# A nanobody interface on a MerR family regulator

The target was a MerR family transcriptional regulator from Chloroflexota.

Target sequence: MDQNPGQDEPCYVISVAAKSVELHPQTLRRYEEIGLIKPARASGRRLYSPRDLECLRKINRLVNDLGVNLAGVEVILNMSERMEYLQEEMDRMQAEFEAEIERLRRELERS

Starting nanobody, numbered sequentially along the chain: DVQLQASGGGSVQAGGSLRLSCVASQNIIGRGATGWYRQVPGSQRERVALIFQEDIKYAGSVEGRFTISRDNAKNSIYLQMNNLKPEDSAVYYCRARWLGEYWGQGTQVTVSS

Predicted structure:
């Protein structure tokens, strides 16, 4: 049942990771160099987690299926994270408004 | 195994201070929203503090007493907790986001009156 720790566990060396996502090891090194992925290090070797592989597959789809260059991939990933942040803040704001409405409703019902 | 490791908890008397640390094994602290949450047994986790780019948010109950900070070079975030109150007692979890969500194992903070 501990699926979350396993998904983030660094366990694939670069040759296995590259084969799994159908990319060349040099492509994975380039993605690390520009900051799109940060594999763990053990004994001087890169180790990729299952989440790293999922990220690599997403990048590969953007580049190979949609023709997006790597600068565009970086922008898309950062925009996605900002959208998630804004969605979370909107959800919190909505919850705060609903709580205040409920508080006021209870105050009106005290009579 | 653990992507985020929280530490620095402990027991302290009311009015005291503690500094929590959270270290990520991946370079994600400066990329997405990162923060501290706390949970009392039987309750839902509540957000205590969050930092994303230039935005910092605090829960109203801790504003003015707690300060979140980050060190991107060390893949770390911190929570400086001053003027602690018994109601601050909880397990504190760090959370980081970058193309997914990661949680630390938690560190216990106990504030005695």
């Amino acid at each position: 049942m501990d699926q979350n720790p396993g998904q983030d566990e660094p366990c694939y060396v670069i040759s296995v990771a590259a084969k799994s996502v159908e990319l060349h090891p040099q492509t994975l090194r380039r993605y690390e160099e520009i900051g799109l992925i940060k594999p763990a290090r053990a004994s001087g070797r890169r180790l990729y987690s299952p989440r790293d592989l999922e990220c690599l597959r997403k990048i590969n789809r953007l580049v190979n299926d949609l023709g997006v260059n790597l600068a565009g991939v970086e922008v898309i990933l950062n925009m996605s994270e900002r959208m998630e942040y804004l969605q979370e803040e909107m959800d919190r704001m909505q919850a705060e408004f609903e709580a205040e409405i409920e508080r006021l409703r209870r105050e009106l019902e005290r009579s | 195994d653990v992507q985020l490791q929280a530490s620095g908890g402990g027991s302290v008397q009311a009015g005291g201070s503690l500094r929590l640390s959270c270290v990520a094994s991946q370079n994600i602290i400066g990329r997405g929203a990162t923060g501290w949450y706390r949970q009392v047994p039987g309750s839902q986790r509540e957000r205590v503090a969050l930092i994303f780019q230039e935005d910092i948010k605090y829960a109203g109950s801790v504003e003015g007493r707690f300060t979140i900070s980050r060190d991107n070079a060390k893949n770390s975030i911190y929570l400086q907790m001053n003027n602690l109150k018994p109601e601050d007692s909880a397990v504190y979890y760090c959370r980081a986001r970058w193309l997914g969500e990661y949680w630390g194992q938690g560190t216990q903070v106990t504030v005695s009156s």

Nothing was measured in the laboratory, and every structure and effect described here was a computed prediction.

## The helix carrying Glu81 and Tyr85

With p.Phe52Tyr/p.Arg97His, predicted affinity increased. In the binder's CDR2, Tyr52 kept the phenylalanine's packing against target Arg82 and Tyr85 and added a hydrogen bond to the Arg82 backbone. In CDR3, Arg97 had formed a salt bridge with target Glu81 and rested on Glu84, whereas the shorter His97 made a hydrogen bond to Glu81. Either mutation could have supplied the gain. This variant became the parent sequence, the best design so far and the basis for further mutations.

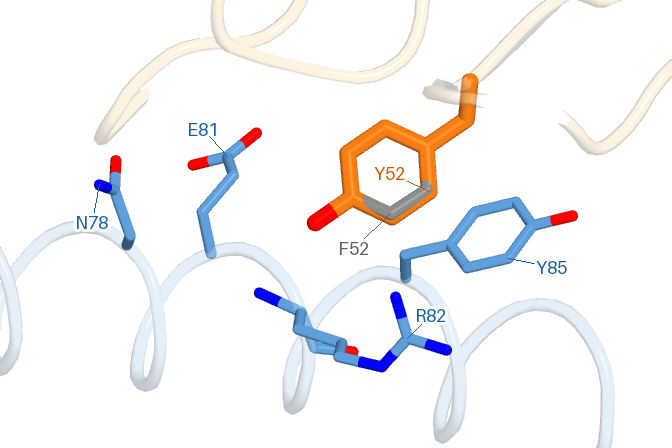
Close-up of p.Phe52Tyr near target Arg82 and Tyr85, with the old side chain in gray, the new one in orange and target residues in blue. Only one of the repeated predictions is pictured each time, with dashes for its possible hydrogen bonds; only those that persist from model to model count as bonds in the text.

The variant p.Tyr52Leu ranked far lower than the parent sequence, and no reliable binding pose emerged. Leucine is hydrophobic but lacks a flat ring, which suggested that target Arg82 and Tyr85 needed a broad aromatic face to lie against.

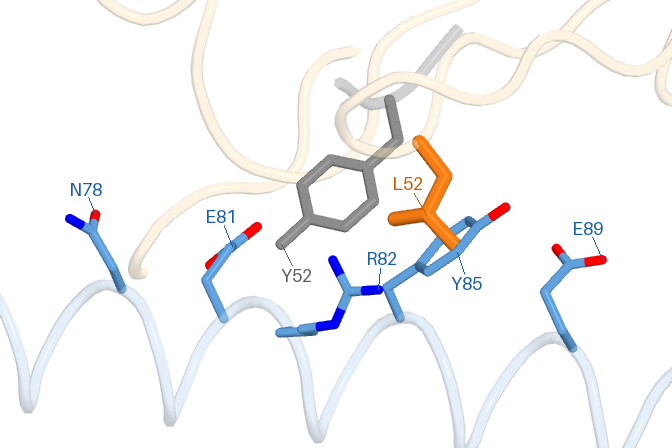
p.Tyr52Leu, laid onto the parent pose beside target Arg82 and Tyr85.

## The base of CDR3

For p.Tyr102Pro, the predicted effect was strongly negative. Binder Tyr102 had leaned on target Asp8 and Arg51, but the variant could not be placed with confidence. Proline removes the aromatic ring and restricts the backbone, and either change might have unsettled CDR3.

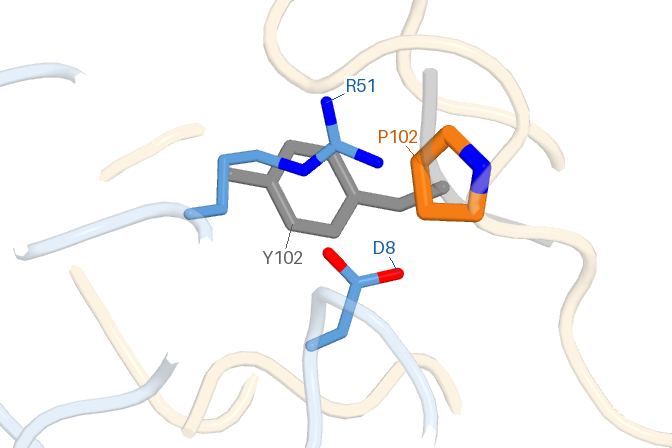
p.Tyr102Pro, superimposed on the parent pose near target Asp8 and Arg51.

Predicted affinity was essentially unchanged by p.Tyr102Phe. The new ring only grazed target Asp8 and no longer lay against Arg51, while binder Gln3 lost its contacts with Asp8. Binder Asp1 also left the similarly charged target Glu9, perhaps a compensation. The hydroxyl appeared dispensable at this stage, but the parent sequence kept Tyr102.

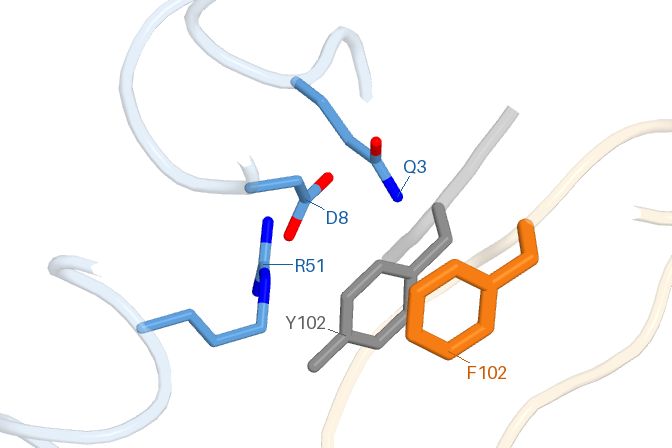
p.Tyr102Phe with target Gln3, Asp8 and Arg51.

## CDR1, the CDR3 loop and Lys57

The combination p.Arg31Gln/p.Leu99Ser/p.Glu101Arg sharply decreased predicted affinity and left the pose uncertain. In the parent sequence, Arg31 of CDR1 had hydrogen-bonded to the target's Gly35 backbone. Leu99 had covered target Cys55 and Leu77, and the Glu101 backbone had bonded to target Arg51. Serine would cover little of that hydrophobic patch, and a new arginine might repel Arg51, although the individual effects could not be separated.

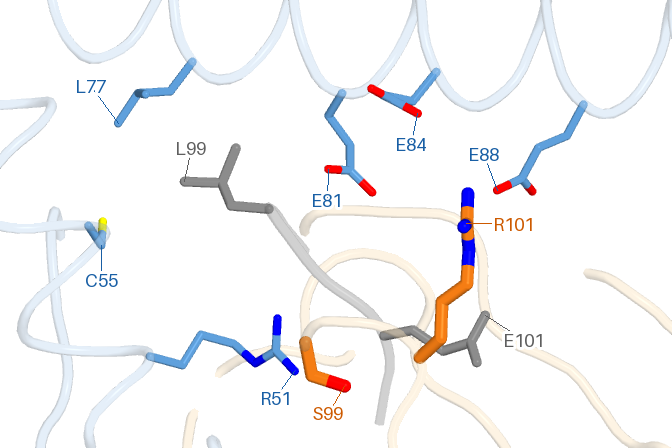
p.Leu99Ser and p.Glu101Arg, laid onto the parent pose near target Arg51, Cys55 and Leu77.

The pair p.Asn27Glu/p.Arg31Pro ranked far lower, with no dependable model of the complex. Binder Asn27 had only brushed target Lys38, and proline could not reproduce the bond from Arg31 to target Gly35. A glutamate near a lysine might have seemed favorable, but these few contacts did not establish which mutation was costly.

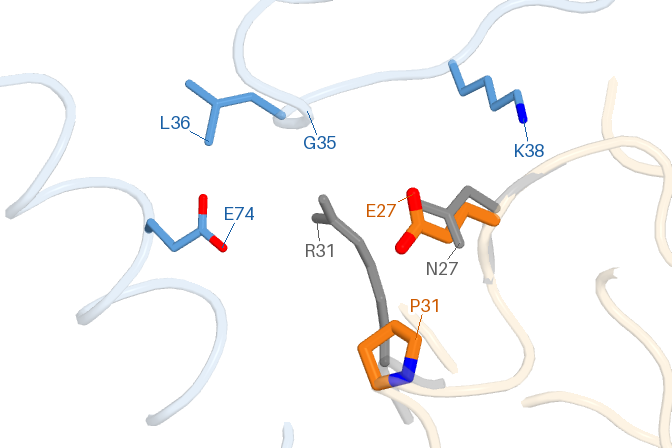
p.Asn27Glu and p.Arg31Pro, overlaid on the parent pose near target Gly35 and Lys38.

The predicted effect of p.Arg31Pro/p.Leu99His/p.Glu101Gln was positive, and the pose shifted. Pro31 gave up the bond to target Gly35 and lightly touched Lys38 and Asn78. His99 retained leucine's packing on target Cys55 and Leu77 and its backbone bond to Glu81. It also reached across Ser80 and Glu81 and bonded to the Leu77 backbone, as suits a ring that is both flat and polar. At binder position 101, the backbone bond moved from target Arg51 to Asp8, against which the neutral glutamine also packed.

Elsewhere, binder Trp98 and Gln26 gained bonds to the backbones of target Leu36 and Pro39, respectively, and binder Gln3 moved from Asp8 to Ala40. No single mutation could be credited, but Pro31 was evidently tolerable in this setting. All three entered the parent sequence.

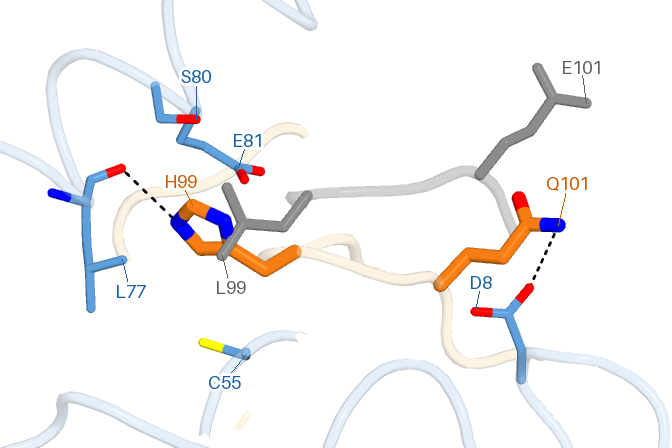
p.Leu99His and p.Glu101Gln with target Asp8, Cys55, Leu77, Ser80 and Glu81.

With p.Asn27Arg/p.Lys57Leu/p.Gln101Leu, predicted affinity decreased steeply and no convincing pose remained. Arginine would have brought a positive charge near target Lys38, and Leu101 a nonpolar group next to target Asp8. Binder Lys57, in CDR2, had made only glancing contact with target Tyr85 and Glu89, though its charge may have complemented the latter. Any of the three could have contributed.

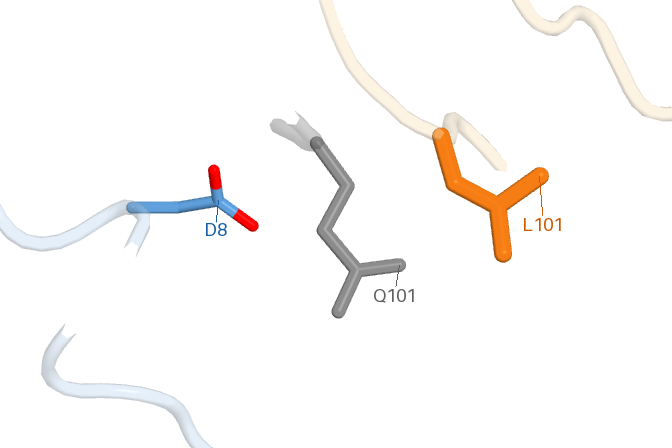
p.Gln101Leu beside target Asp8.

The variant p.Lys57Leu/p.His99Phe ranked far below the parent sequence and had no trustworthy pose. Phenylalanine kept a ring at binder position 99 but could not form histidine's side-chain hydrogen bond to target Leu77. However, this variant shared p.Lys57Leu with the previous one, so loss of the lysine was also a plausible cause.

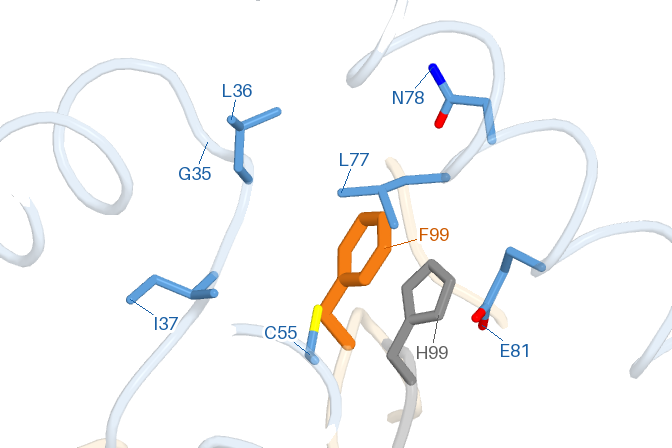
p.His99Phe, laid onto the parent pose near target Cys55, Leu77 and Glu81.

## The flanks at Arg82 and Asp8

A strongly negative predicted effect followed p.Tyr52Val/p.Asp55Lys, and the binder's placement became uncertain. Valine removed the ring that had rested on target Arg82 and Tyr85, echoing the leucine result. Lysine replaced the aspartate that had hydrogen-bonded to Tyr85 and put a positive charge near Arg82, possibly adding to the penalty.

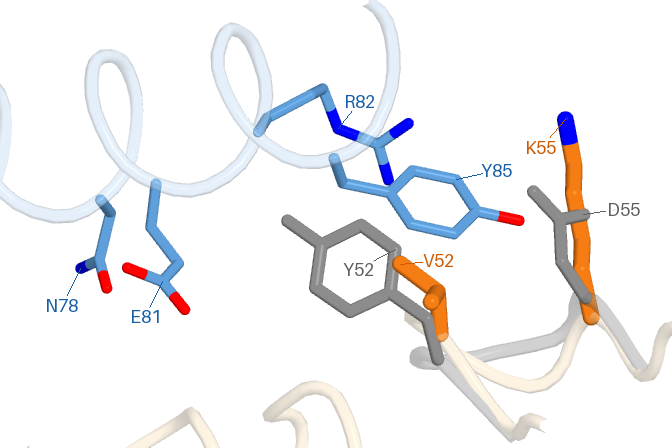
p.Tyr52Val and p.Asp55Lys, superimposed on the parent pose by target Arg82 and Tyr85.

The variant p.Asp55Glu ranked about level with the parent sequence. The longer acid kept the hydrogen bond to target Tyr85, packed against that ring and reached Arg82 to form a salt bridge. Binder Pro31 also settled against target Lys38. These additions brought no net benefit, perhaps because ordering a flexible side chain carries a cost, and Asp55 was retained.

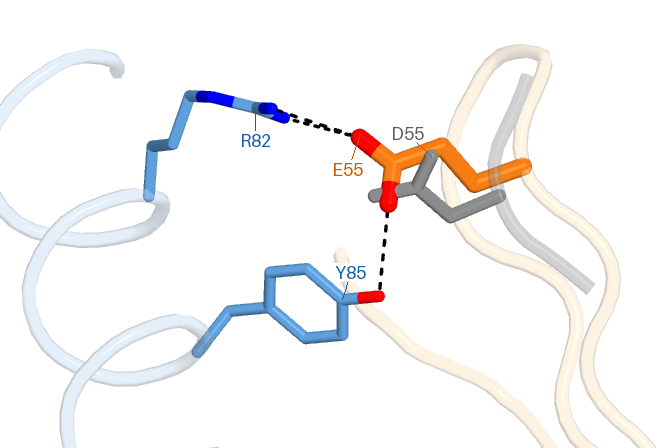
p.Asp55Glu with target Arg82 and Tyr85.

On its own, p.Gln101His greatly decreased predicted affinity, and no firm pose was found. Binder Gln101 had packed against target Asp8 and bonded to it through the backbone. Histidine could in principle have kept that bond, so the contacts did not explain the loss, although its rigid ring may have fitted poorly.

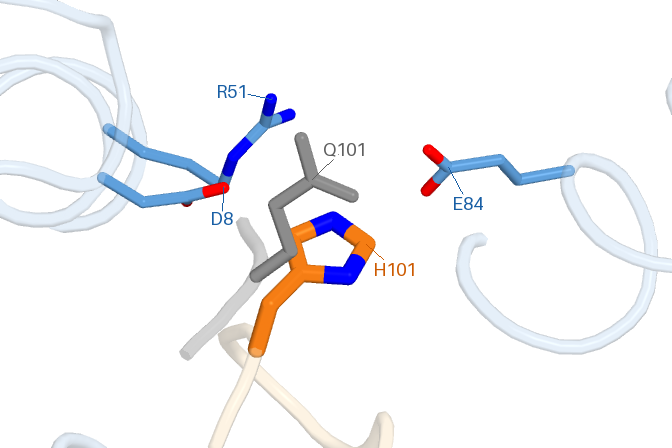
p.Gln101His near target Asp8, Arg51 and Glu84.

## CDR1 and the binder's N-terminus

The mutation p.Ile29Phe increased predicted affinity. Neither side chain at this CDR1 position touched the target consistently. Instead, binder Asp1 gained a salt bridge and packing with target Arg41, plus a backbone bond to Glu32. Binder Gln3 and Gln26 released target Ala40 and Pro39. The effect was presumably indirect, perhaps through a reshaped loop that repositioned the nearby N-terminus. Phe29 joined the parent sequence.

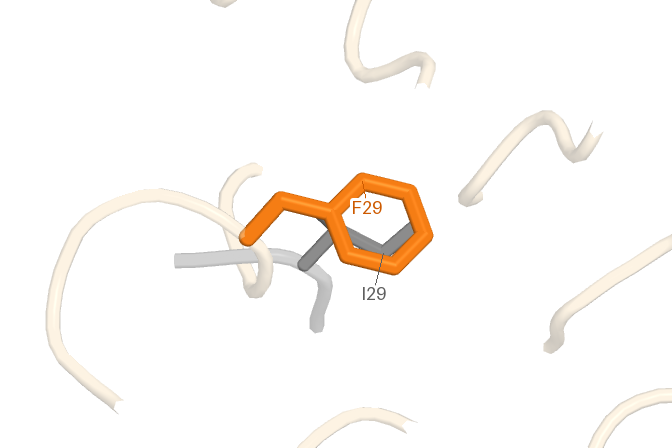
p.Ile29Phe, with no target residue close enough to be drawn.

The variant p.Pro31Ala ranked higher and became the next parent sequence. Like proline, alanine made only faint contact with target Lys38 and Glu81, but binder Ala33 now packed against target Tyr85. Releasing proline's backbone constraint may have let CDR1 sit more closely against the helix.

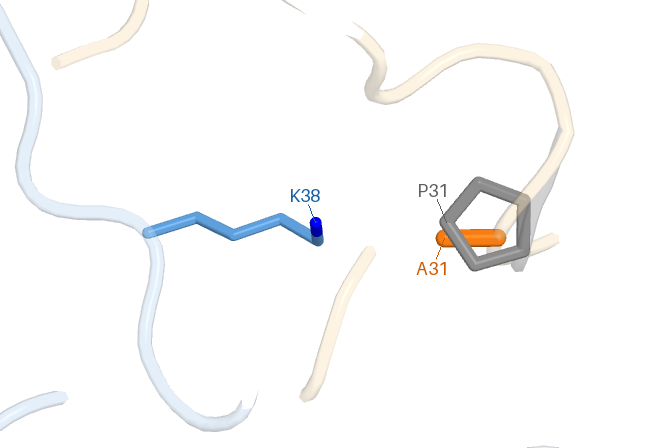
p.Pro31Ala beside target Lys38.

## The surfaces around Tyr85 and Lys38

For p.Leu50Arg, the predicted effect was severely negative, with no credible pose. Leu50 of CDR2 had provided a compact hydrophobic surface for target Tyr85. A long, charged side chain probably fitted that space badly, despite the nearby target Glu89.

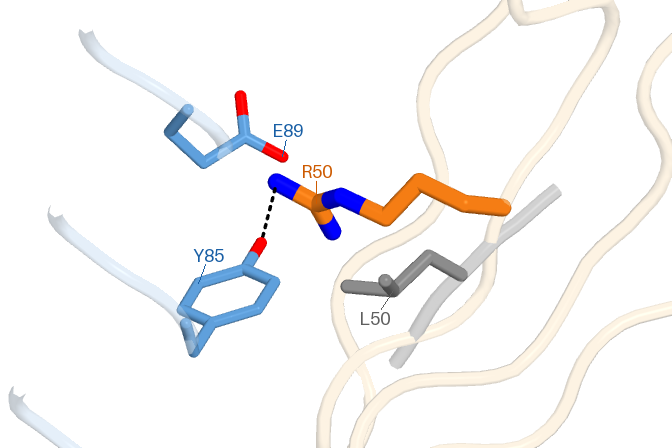
p.Leu50Arg near target Tyr85 and Glu89.

Predicted affinity decreased markedly with p.Ala33Met/p.Asp55Leu, and the pose moved. Met33 extended alanine's contact with target Tyr85 to Glu84 and Glu88 and made a backbone bond to Glu81. Leu55 lay against Tyr85 but lost aspartate's hydrogen bond. Binder Gln26 gained contacts with target Lys38 and Ala40, while binder Asp1 lost its hold on Glu32 and Arg41. The added local packing apparently did not offset the displaced pose and lost polar contacts.

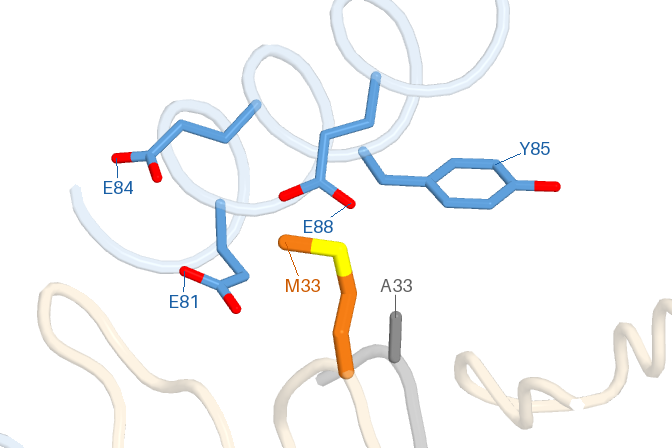
p.Ala33Met with target Glu81, Glu84, Tyr85 and Glu88.

The combination p.Asn27Phe/p.Gln53Asn/p.Tyr102Gly ranked much lower and gave no reliable pose. By this stage, binder Asn27 made a backbone bond to target Lys38, and Tyr102 packed on that lysine and bonded to its backbone. Binder Gln53 hydrogen-bonded to target Arg82. Glycine removed the ring entirely, asparagine shortened the reach to Arg82, and phenylalanine added bulk, so the cause remained unresolved.

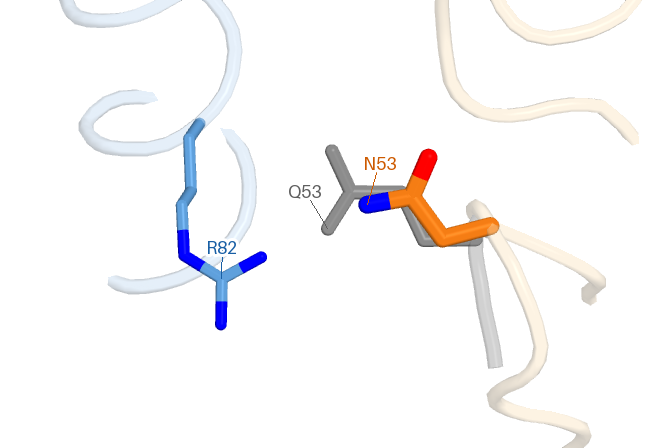
p.Gln53Asn, laid onto the parent pose beside target Arg82.

The predicted effect of p.Gln26Tyr/p.Ala31Leu/p.His97Ala was strongly negative. Binder Tyr26 and Leu31 both packed on target Lys38, replacing slight contacts with Glu32 and with Lys38 and Glu81, respectively. However, binder Val2 lost its own packing on Lys38, and Asp1 lost its bonds to target Glu32 and Arg41. His97 had hydrogen-bonded to target Glu81 and Glu84, whereas alanine scarcely reached Glu81. Both crowding of the N-terminus and loss of the histidine may have mattered.

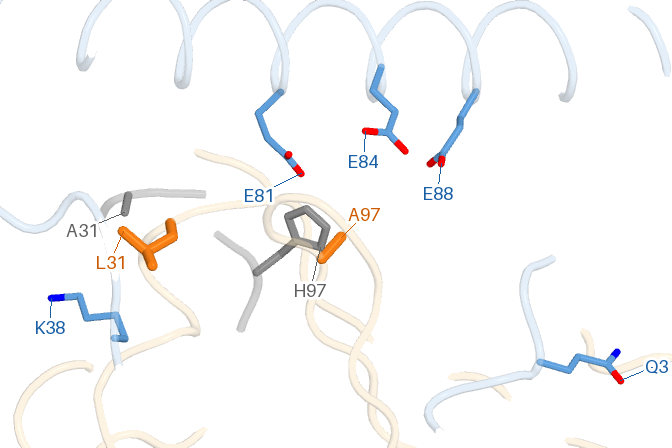
p.Ala31Leu and p.His97Ala near target Lys38, Glu81 and Glu84.

The reversion p.Tyr52Phe had a neutral predicted effect. Both rings packed on target Arg82 and Tyr85, and the tyrosine's earlier hydrogen bond was already absent from the parent model. The aromatic ring therefore seemed to matter more than the hydroxyl. This hinted that His97 had supplied the first variant's gain, although the context had since changed. Tyr52 stayed.

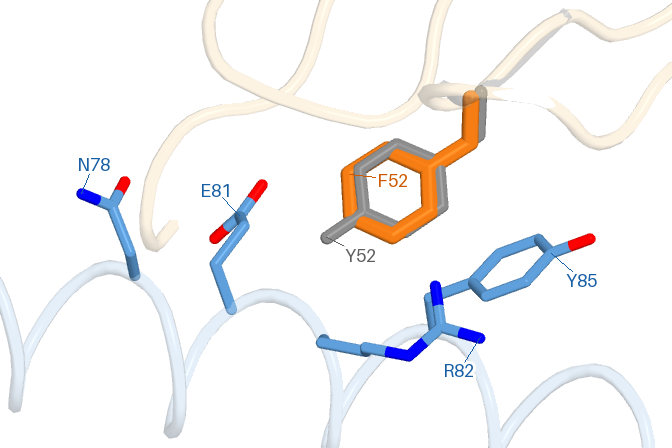
p.Tyr52Phe with target Arg82 and Tyr85.

## What the predictions favored

The best design was p.Ile29Phe/p.Arg31Ala/p.Phe52Tyr/p.Arg97His/p.Leu99His/p.Glu101Gln. It ranked far higher than the starting nanobody, and its interface was modelled with confidence.

Final sequence: DVQLQASGGGSVQAGGSLRLSCVASQNIFGAGATGWYRQVPGSQRERVALIYQEDIKYAGSVEGRFTISRDNAKNSIYLQMNNLKPEDSAVYYCRAHWHGQYWGQGTQVTVSS

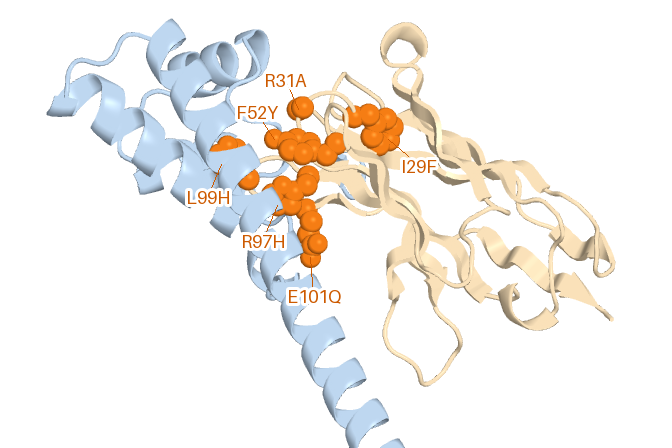
The final complex, with the target in pale blue, the binder in pale orange and side chains that differ from the start as orange spheres.

Around target Tyr85 and Arg82, the predictions favored an aromatic ring at binder position 52 and leucine at 50, supported by a small Ala33, a polar Gln53 and either acid at 55. Binder Arg47 and Arg95, never varied, paired with target Glu89 and Glu88.

In CDR3, the favored arrangement combined packing with hydrogen bonds. His97 met target Glu81 and Glu84, the unvaried Trp98 lay against Lys38, Leu77, Asn78 and Glu81, and His99 covered Cys55 and Leu77. Glutamine at 101 suited target Asp8, and an aromatic residue at 102 was preferred to proline. In CDR1, Phe29 and Ala31 seemed to help indirectly, while the binder's acidic Asp1 engaged target Arg41 and Arg46.

The predictions argued against leucine at binder position 52, arginine at 50, histidine at 101 and proline at 102. Replacing Asn27 or Lys57, or adding bulk at 31 or 33, also looked risky, though only in combination with other mutations. Extra contacts were not enough when they came at the expense of those already holding the binder in place.